# Shaping a nanobody against a ChrR-like cupin

The target was a ChrR-like cupin domain-containing protein from Streptosporangiales: MITHMPRDLEWHPYTIPGSAPQVELARLRANRETGSFLALVRFPAGWARPGSGHYRCGEEFTVLEGELQVSGVTYRAGDAAWIPAGRERHDSRSDAGAMALAWFSGPAEWVPAPG

The starting binder was a nanobody (VHH): DVQLVESGGGLVQPGGSLRLSCAASGFTFSNFGMGWFRQAPGKEREFIGAISPSGGTTYYAVSEKGRFTISRDNSKNTLYLQMNSLRPEDTAVYYCAAGLFSQSNIRDGGWIDYWGQGTLVTVSS

Backbone model:
Amino acid sequence: MITHMPRDLEWHPYTIPGSAPQVELARLRANRETGSFLALVRFPAGWARPGSGHYRCGEEFTVLEGELQVSGVTYRAGDAAWIPAGRERHDSRSDAGAMALAWFSGPAEWVPAPG
Amino acid sequence: DVQLVESGGGLVQPGGSLRLSCAASGFTFSNFGMGWFRQAPGKEREFIGAISPSGGTTYYAVSEKGRFTISRDNSKNTLYLQMNSLRPEDTAVYYCAAGLFSQSNIRDGGWIDYWGQGTLVTVSS
Repeated sequence: MITHMPRDLEWHPYTIPGSAPQVELARLRANRETGSFLALVRFPAGWARPGSGHYRCGEEFTVLEGELQVSGVTYRAGDAAWIPAGRERHDSRSDAGAMALAWFSGPAEWVPAPG
Repeated sequence: DVQLVESGGGLVQPGGSLRLSCAASGFTFSNFGMGWFRQAPGKEREFIGAISPSGGTTYYAVSEKGRFTISRDNSKNTLYLQMNSLRPEDTAVYYCAAGLFSQSNIRDGGWIDYWGQGTLVTVSS
């Protein structure tokens, strides 16, 4: 059994590819065989990844606090999304900041759209 | 049993070139971002550059600017560092590193899951 208590986690700066500023990330689990991982992410106010692109793996996230906008959809506390590998998204941002639980089915390698 | 083994180090004259290799085993190489670091005697470890798991994106420290090229061959589980126009200031132990994150997060030694043992490069006349 593995227990995660936010007050006990080690938070570190992390650059989400194509975005600014850095978030803070606490890695809860990682699978070195698949590259998958589960993490808590703190988005600072004003965080953005402008433009379009996709990850080479799937992502599932649940917003725990604040707001996160992806492809024109606003996700608030309790809202979740599953985005399959290769599925294009655009204009991710968190104007007021957010915290989310995120799972990636493999390495979170971002591929920006051409042009 | 995870191993990262650097090779290709040695003595080279100023202005010369050298290619380092890092052979990886014991993990799924294509799922890891890879990076190169170096440490000169009496100095802190310095980031050189990183490459994404697919090899599609590279990131270099501003200080190396254009002399070094990072590449990888996922079919051979090998990371490479091509070093050109070498200077005495490039003398150091060179290390490869692996992490599950993008190349930009490897920069400060954070988010590194594995380190190699290092290979010595000496640049002198």

Residues are numbered sequentially along each chain, not by an antibody scheme. All structures and binding effects here were computed, and confirming them would take experiments.

The site included the target's His12 to Pro17 stretch, nearby Leu25 and Arg27, and the loops around Arg32 and Glu109. The binder's CDR1 loop lay against the Arg32 loop, CDR2 met target Pro107 and Glu109, and CDR3 covered target Tyr14 and reached both arginines.

## CDR2 and the CDR3 core

S52G/N105V was predicted to be severely damaging relative to the start, the initial reference. Binder Ser52 had hydrogen-bonded to target Glu109, and binder Asn105 to the backbone of target Thr15. Neither glycine nor valine offers a polar side chain, a plausible reason why no reliable complex emerged.

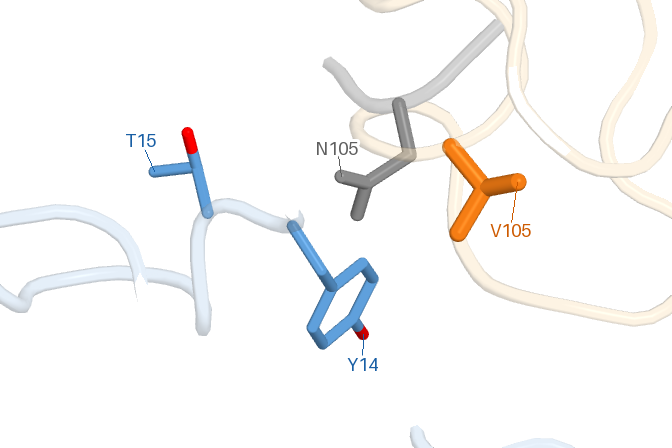
N105V is shown beside target Tyr14 and Thr15, with the old side chain gray, the new one orange and target residues blue. These views use one predicted model apiece and draw its polar contacts as dashes; a bond that most other predictions lack is treated as absent in the text.

With L100I/R107E, predicted affinity fell steeply. Binder Leu100 had rested against target Arg32, whereas binder Arg107 had no lasting contact. The variant could not be placed with confidence, so altered branching at 100 and charge reversal at 107 both remained possible causes.

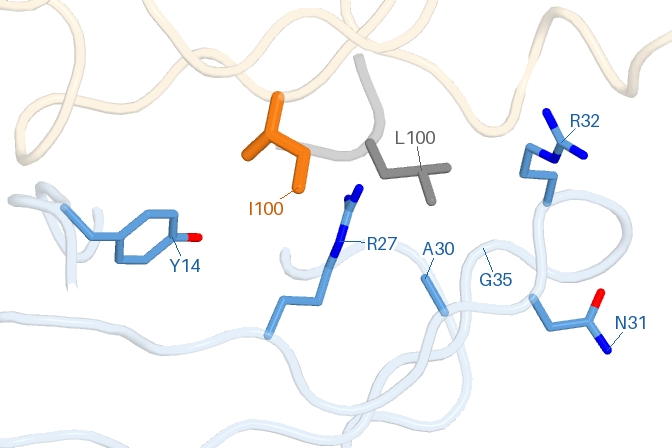
L100I is overlaid on the earlier pose near target Arg27 and Arg32.

The calculation strongly disfavored S52K/W111L. Binder Trp111 had spanned target His12, Tyr14 and Leu25 while hydrogen-bonding to the Pro13 backbone. Leucine lacks that broad ring and its donor, and lysine may have been too long for serine's place beside target Glu109. No dependable pose was found.

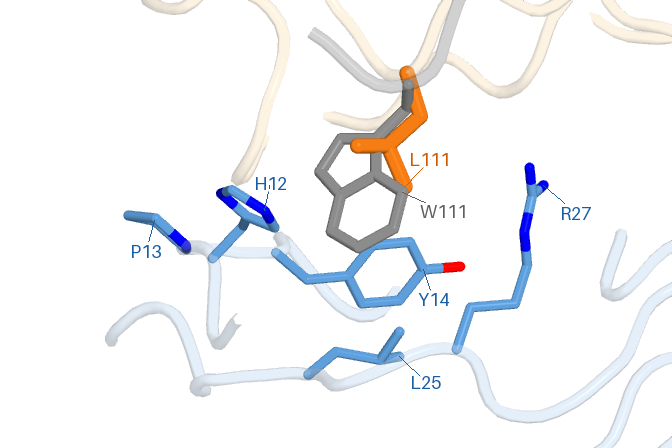
W111L is laid onto the earlier pose beside target His12, Pro13, Tyr14 and Leu25.

F101W/Y114P was predicted to weaken binding greatly. Binder Phe101 had lain against target Tyr14 and Arg27, and binder Tyr114 had hydrogen-bonded to target Arg32. The new arrangement was uncertain, but tryptophan may have crowded its neighbors, while proline removed the hydroxyl and restricted the backbone.

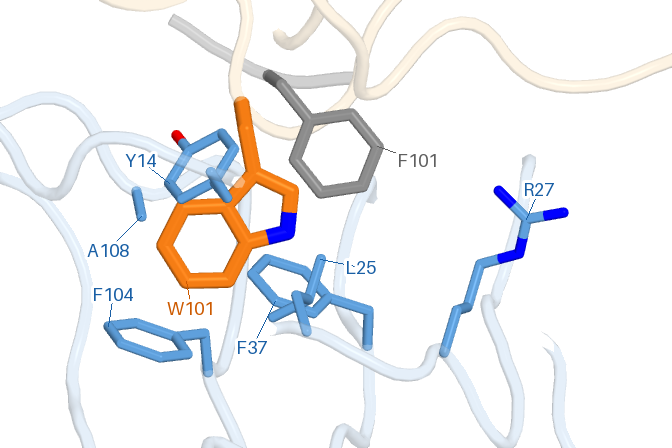
F101W appears among target Tyr14, Leu25, Arg27 and Phe37.

## CDR1 and the edges of CDR3

The F32A/S52N design was predicted to bind far more weakly. It gave up the binder ring that had leaned on target Arg32 and changed the partner of target Glu109, leaving no trustworthy pose. Asparagine can donate hydrogen bonds, but perhaps not with serine's compact geometry.

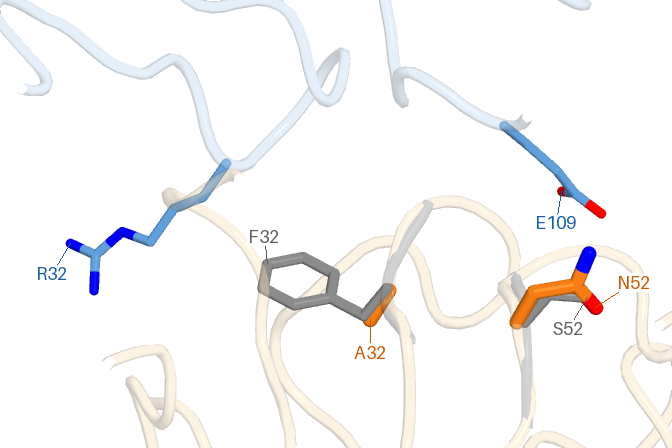
S52N and F32A are superimposed on the earlier pose with target Arg32 and Glu109.

T28K/S102D was predicted to be tolerated, with essentially no change, and the reference stayed. Binder Lys28 lost threonine's hydrogen bond to the target Glu33 backbone, and binder Asp102, like the serine before it, only grazed the surface near target Pro17. That hydrogen bond therefore seemed dispensable.

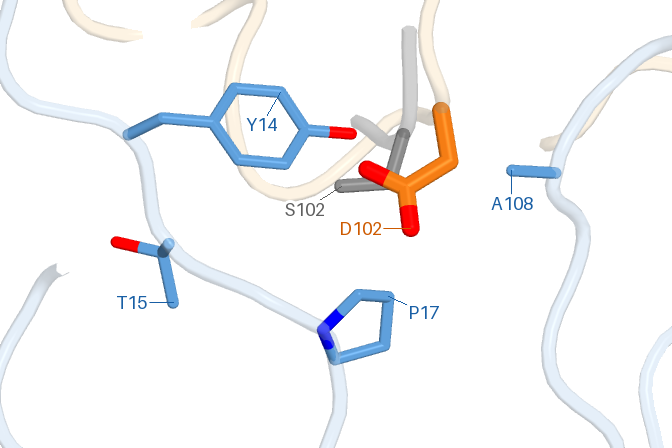
S102D is drawn with target Tyr14, Thr15, Pro17 and Ala108.

S102P/S104P/G110Y was predicted to strengthen binding and became the reference. Where the serines had made glancing contact, binder Pro102 settled against target Pro17 and Ala108, and binder Pro104 against target Thr15. Binder Tyr110 reached target Glu10 and His12, which glycine had not. Elsewhere, binder Asp108 gained a hydrogen bond to target His12, and binder Ser54 met target Arg56. The prolines probably supplied nonpolar surface and stiffened the loop, though no mutation could be credited alone.

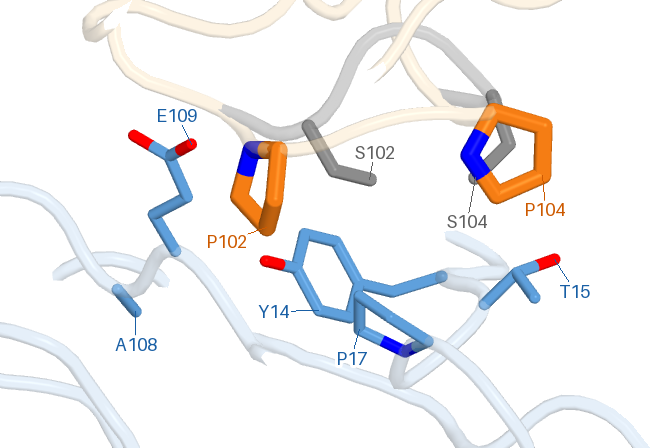
S102P and S104P are shown near target Thr15, Pro17 and Ala108.

Against this reference, G99D/P102F/Y110G was strongly disfavored by the calculation. It removed the tyrosine lying on target Glu10 and His12, enlarged the residue facing target Pro17 and Ala108, and added charge where binder Gly99 had no stable contact. Crowding or lost packing might explain why the binder found no convincing position.

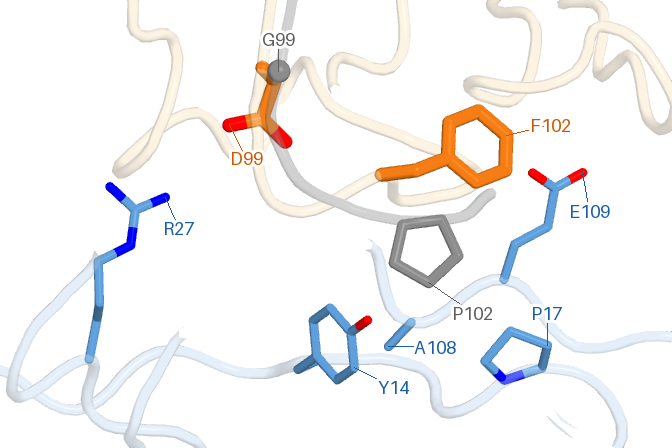
P102F and G99D appear with target Tyr14, Pro17, Arg27 and Ala108.

Predicted affinity fell sharply with P102L/D108G/D113A. Binder Asp113 had formed salt bridges with target Arg27 and Arg32, and binder Asp108 had bonded to target His12. Both carboxylates went, along with the proline beside target Pro17, so charge pairing and shape probably suffered together. The pose was unresolved.

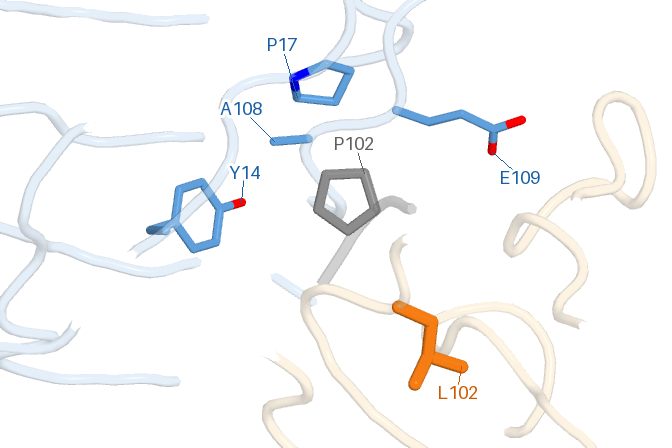
P102L is overlaid on the earlier pose beside target Pro17 and Ala108.

N31R/Y110G was predicted to be highly damaging. Binder Arg31 kept the hydrogen bond to the target Glu33 backbone but lay against target Thr34 instead of Gly35 and Pro107. Binder Gly110 merely brushed target His12. Target Thr15 also lost its packing with binder Pro104 and its bond to binder Asn105, suggesting a wider shift in CDR3.

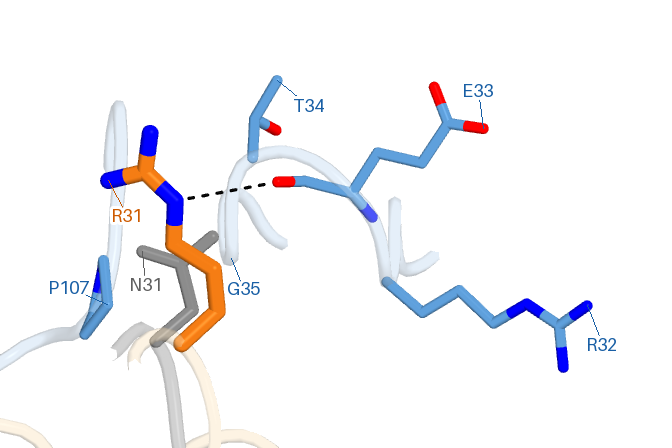
N31R is drawn beside target Glu33, Thr34, Gly35 and Pro107.

## CDR3 around target Tyr14 and Thr15

The P104S/N105H design was predicted to bind much more weakly. Binder Ser104 only skimmed target Tyr14 and Thr15, and binder His105 lost asparagine's packing and backbone hydrogen bond there. Bonds from binder Asp108 and Trp111 also disappeared, as though this segment had been positioning its neighbors.

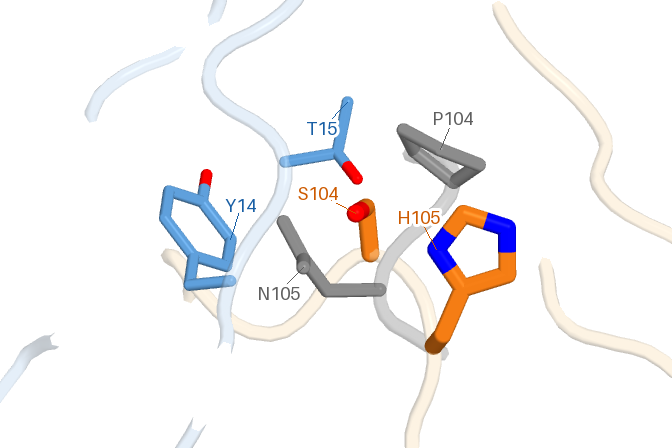
N105H and P104S are shown with target Tyr14 and Thr15.

For N105L/D108S, predicted affinity fell far below that of the reference. Neither new residue held on to the target, and binder Trp111 again lost its bond to target Pro13. Leucine is close to asparagine in size, which suggested that the target Thr15 backbone needed a polar partner, although losing the aspartate's bond to target His12 could also have mattered.

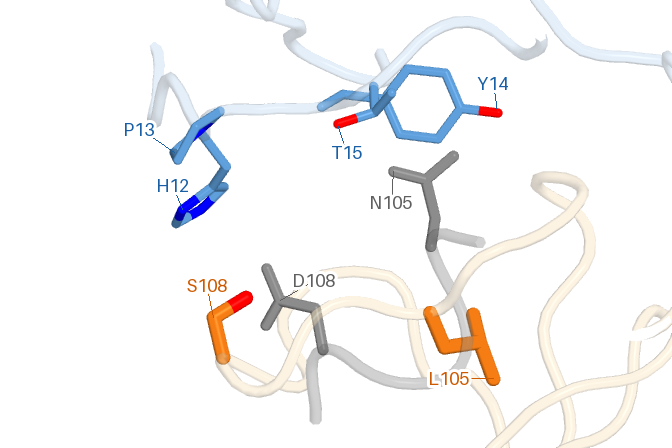
N105L and D108S appear alongside target His12, Pro13, Tyr14 and Thr15.

The calculation heavily disfavored S54I/L100Y/F101R. Isoleucine removed a hydroxyl that had bonded to target Glu109, tyrosine added bulk beside target Arg32, and arginine replaced the ring next to target Tyr14 and Arg27. Repulsion between arginines was plausible, but there was no reliable complex to inspect.

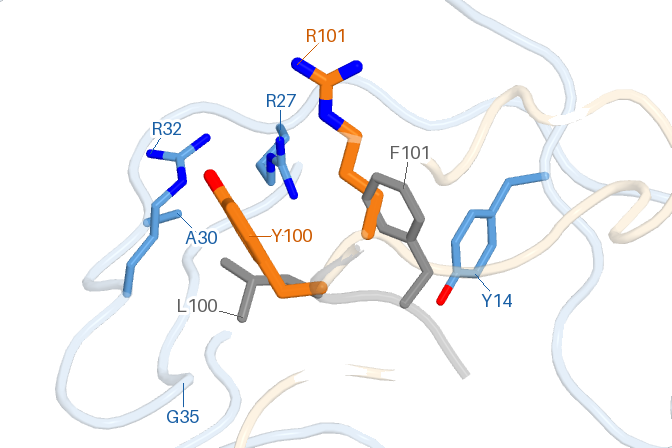
F101R and L100Y are laid onto the earlier pose near target Tyr14, Arg27 and Arg32.

Q103E/I106L was predicted to be advantageous, and both mutations were carried forward. Binder Gln103 had only brushed target Pro17, and neither Glu103 nor either residue at binder position 106 made a persistent contact. The contacts did not explain the gain.

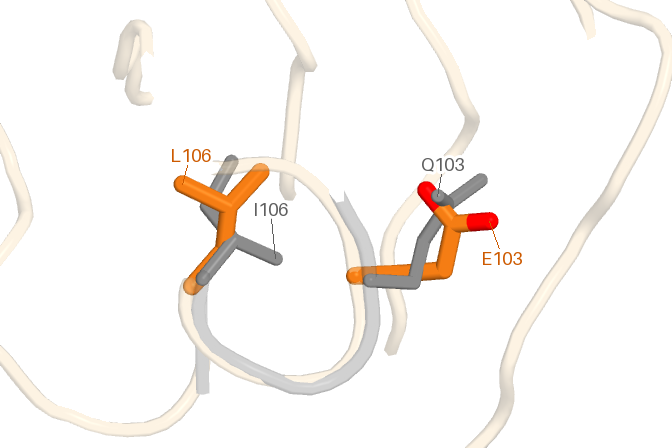
Q103E and I106L are shown with no target residue close enough to draw.

## CDR1 at the target's Arg32 loop

Predicted affinity rose with T28P/G33A, which became the reference. Binder Thr28 by then touched the target only lightly, whereas Pro28 rested against target Glu33. Binder Ala33, like glycine, made no regular contact. Binder Asn31 gained a hydrogen bond to the target Arg32 backbone, and binder Pro102 regained contact with target Ala108. Either mutation may have steadied CDR1 by limiting backbone freedom.

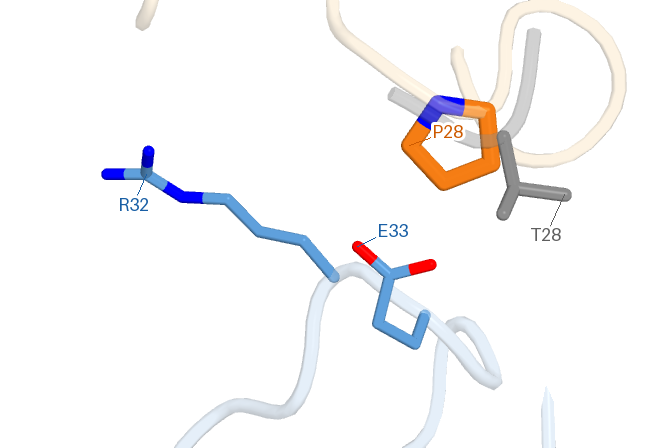
T28P is drawn next to target Arg32 and Glu33.

P28R/F32L/P102V was predicted to weaken binding markedly. Binder Arg28 scarcely reached target Glu33, binder Leu32 lost phenylalanine's contact with target Arg32, and binder Val102 sat loosely where proline had fitted against target Tyr14, Pro17 and Ala108. At 32 and 102, being nonpolar was apparently not enough without the matching shape.

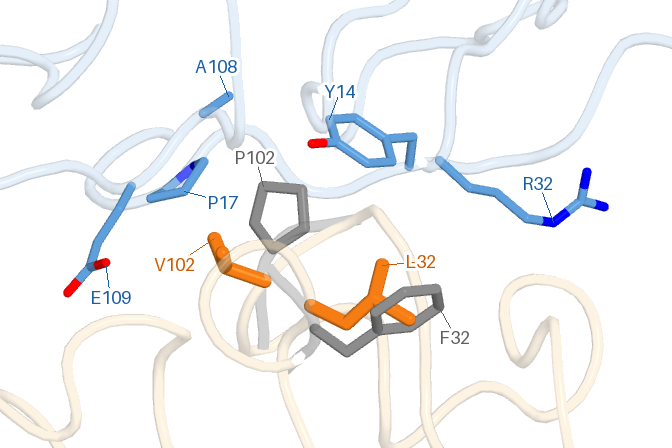
P102V and F32L appear with target Tyr14, Pro17, Arg32 and Ala108.

## The aromatic patch at target His12, Tyr14 and Phe37

F101D/Y110S was predicted to be very damaging. Binder Asp101 formed a salt bridge with target Arg27 and still met Tyr14, but lost phenylalanine's contact with target Phe37. Binder Ser110 no longer reached target His12, and binder Pro53, Pro102 and Trp111 also lost interactions. The new charge pair seemingly could not repay the loss of aromatic packing.

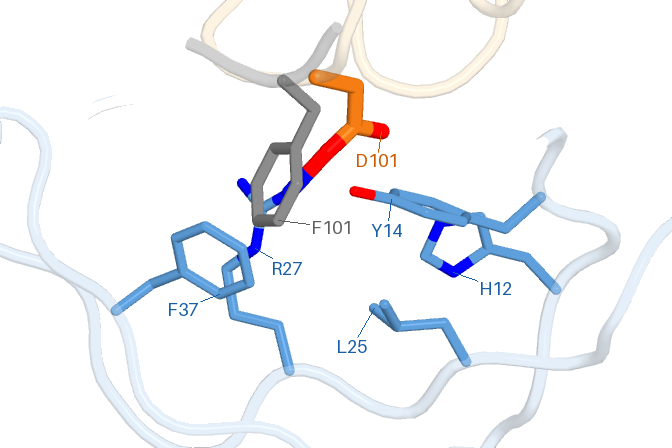
F101D is shown among target Tyr14, Arg27 and Phe37.

With S52V/F101Q/Y110Q, the design was predicted to bind far more weakly. Binder Val52 still touched target Glu109 but lost the hydrogen bond. Binder Gln101 and Gln110 kept some packing and added hydrogen bonds to target Tyr14 and His12, respectively. These bonds may have been poor substitutes for broad rings, though the missing serine hydroxyl could also have been responsible.

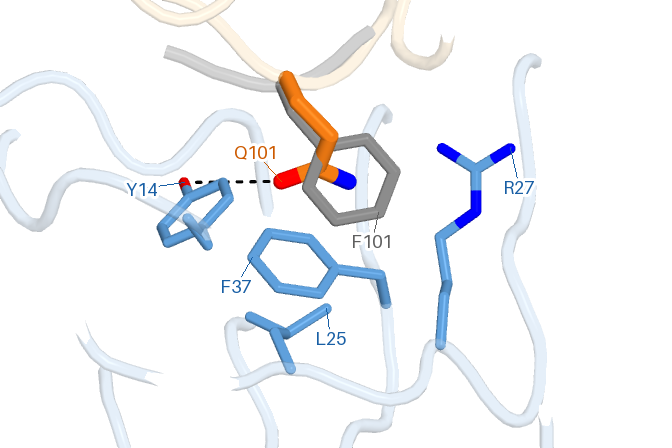
F101Q is drawn with target Tyr14, Leu25, Arg27 and Phe37.

## The whole interface

The best design combined T28P/G33A/S102P/Q103E/S104P/I106L/G110Y. It was predicted to bind far more tightly than the start, through a confidently modelled interface.

Its sequence was: DVQLVESGGGLVQPGGSLRLSCAASGFPFSNFAMGWFRQAPGKEREFIGAISPSGGTTYYAVSEKGRFTISRDNSKNTLYLQMNSLRPEDTAVYYCAAGLFPEPNLRDGYWIDYWGQGTLVTVSS

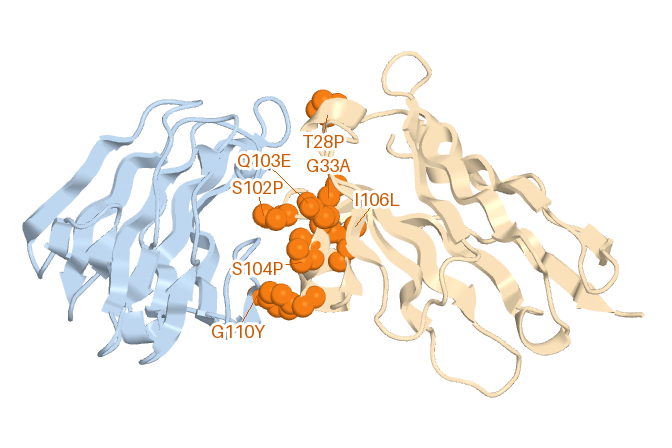
The final complex is shown with the target pale blue, the binder pale orange and side chains that differ from the start as orange spheres.

The predictions favored aromatic side chains at binder positions 101, 110 and 111 over the target's His12 and Tyr14 surface, with compact prolines at 28, 102 and 104. They retained binder Phe32, Leu100 and Tyr114 around target Arg32, and an acidic binder Asp113 opposite target Arg27. Short polar side chains supplied hydrogen bonds: binder Ser52 and Ser54 to target Glu109, binder Asp108 to target His12, and binder Asn31 and Asn105 to the target backbone.

Because mutations came in groups, these preferences remained inferences. The calculations argued against enlarging the CDR2 serines, replacing binder Asn105 or Pro102, and trading aromatic rings for polar groups, even where a new hydrogen bond or salt bridge appeared.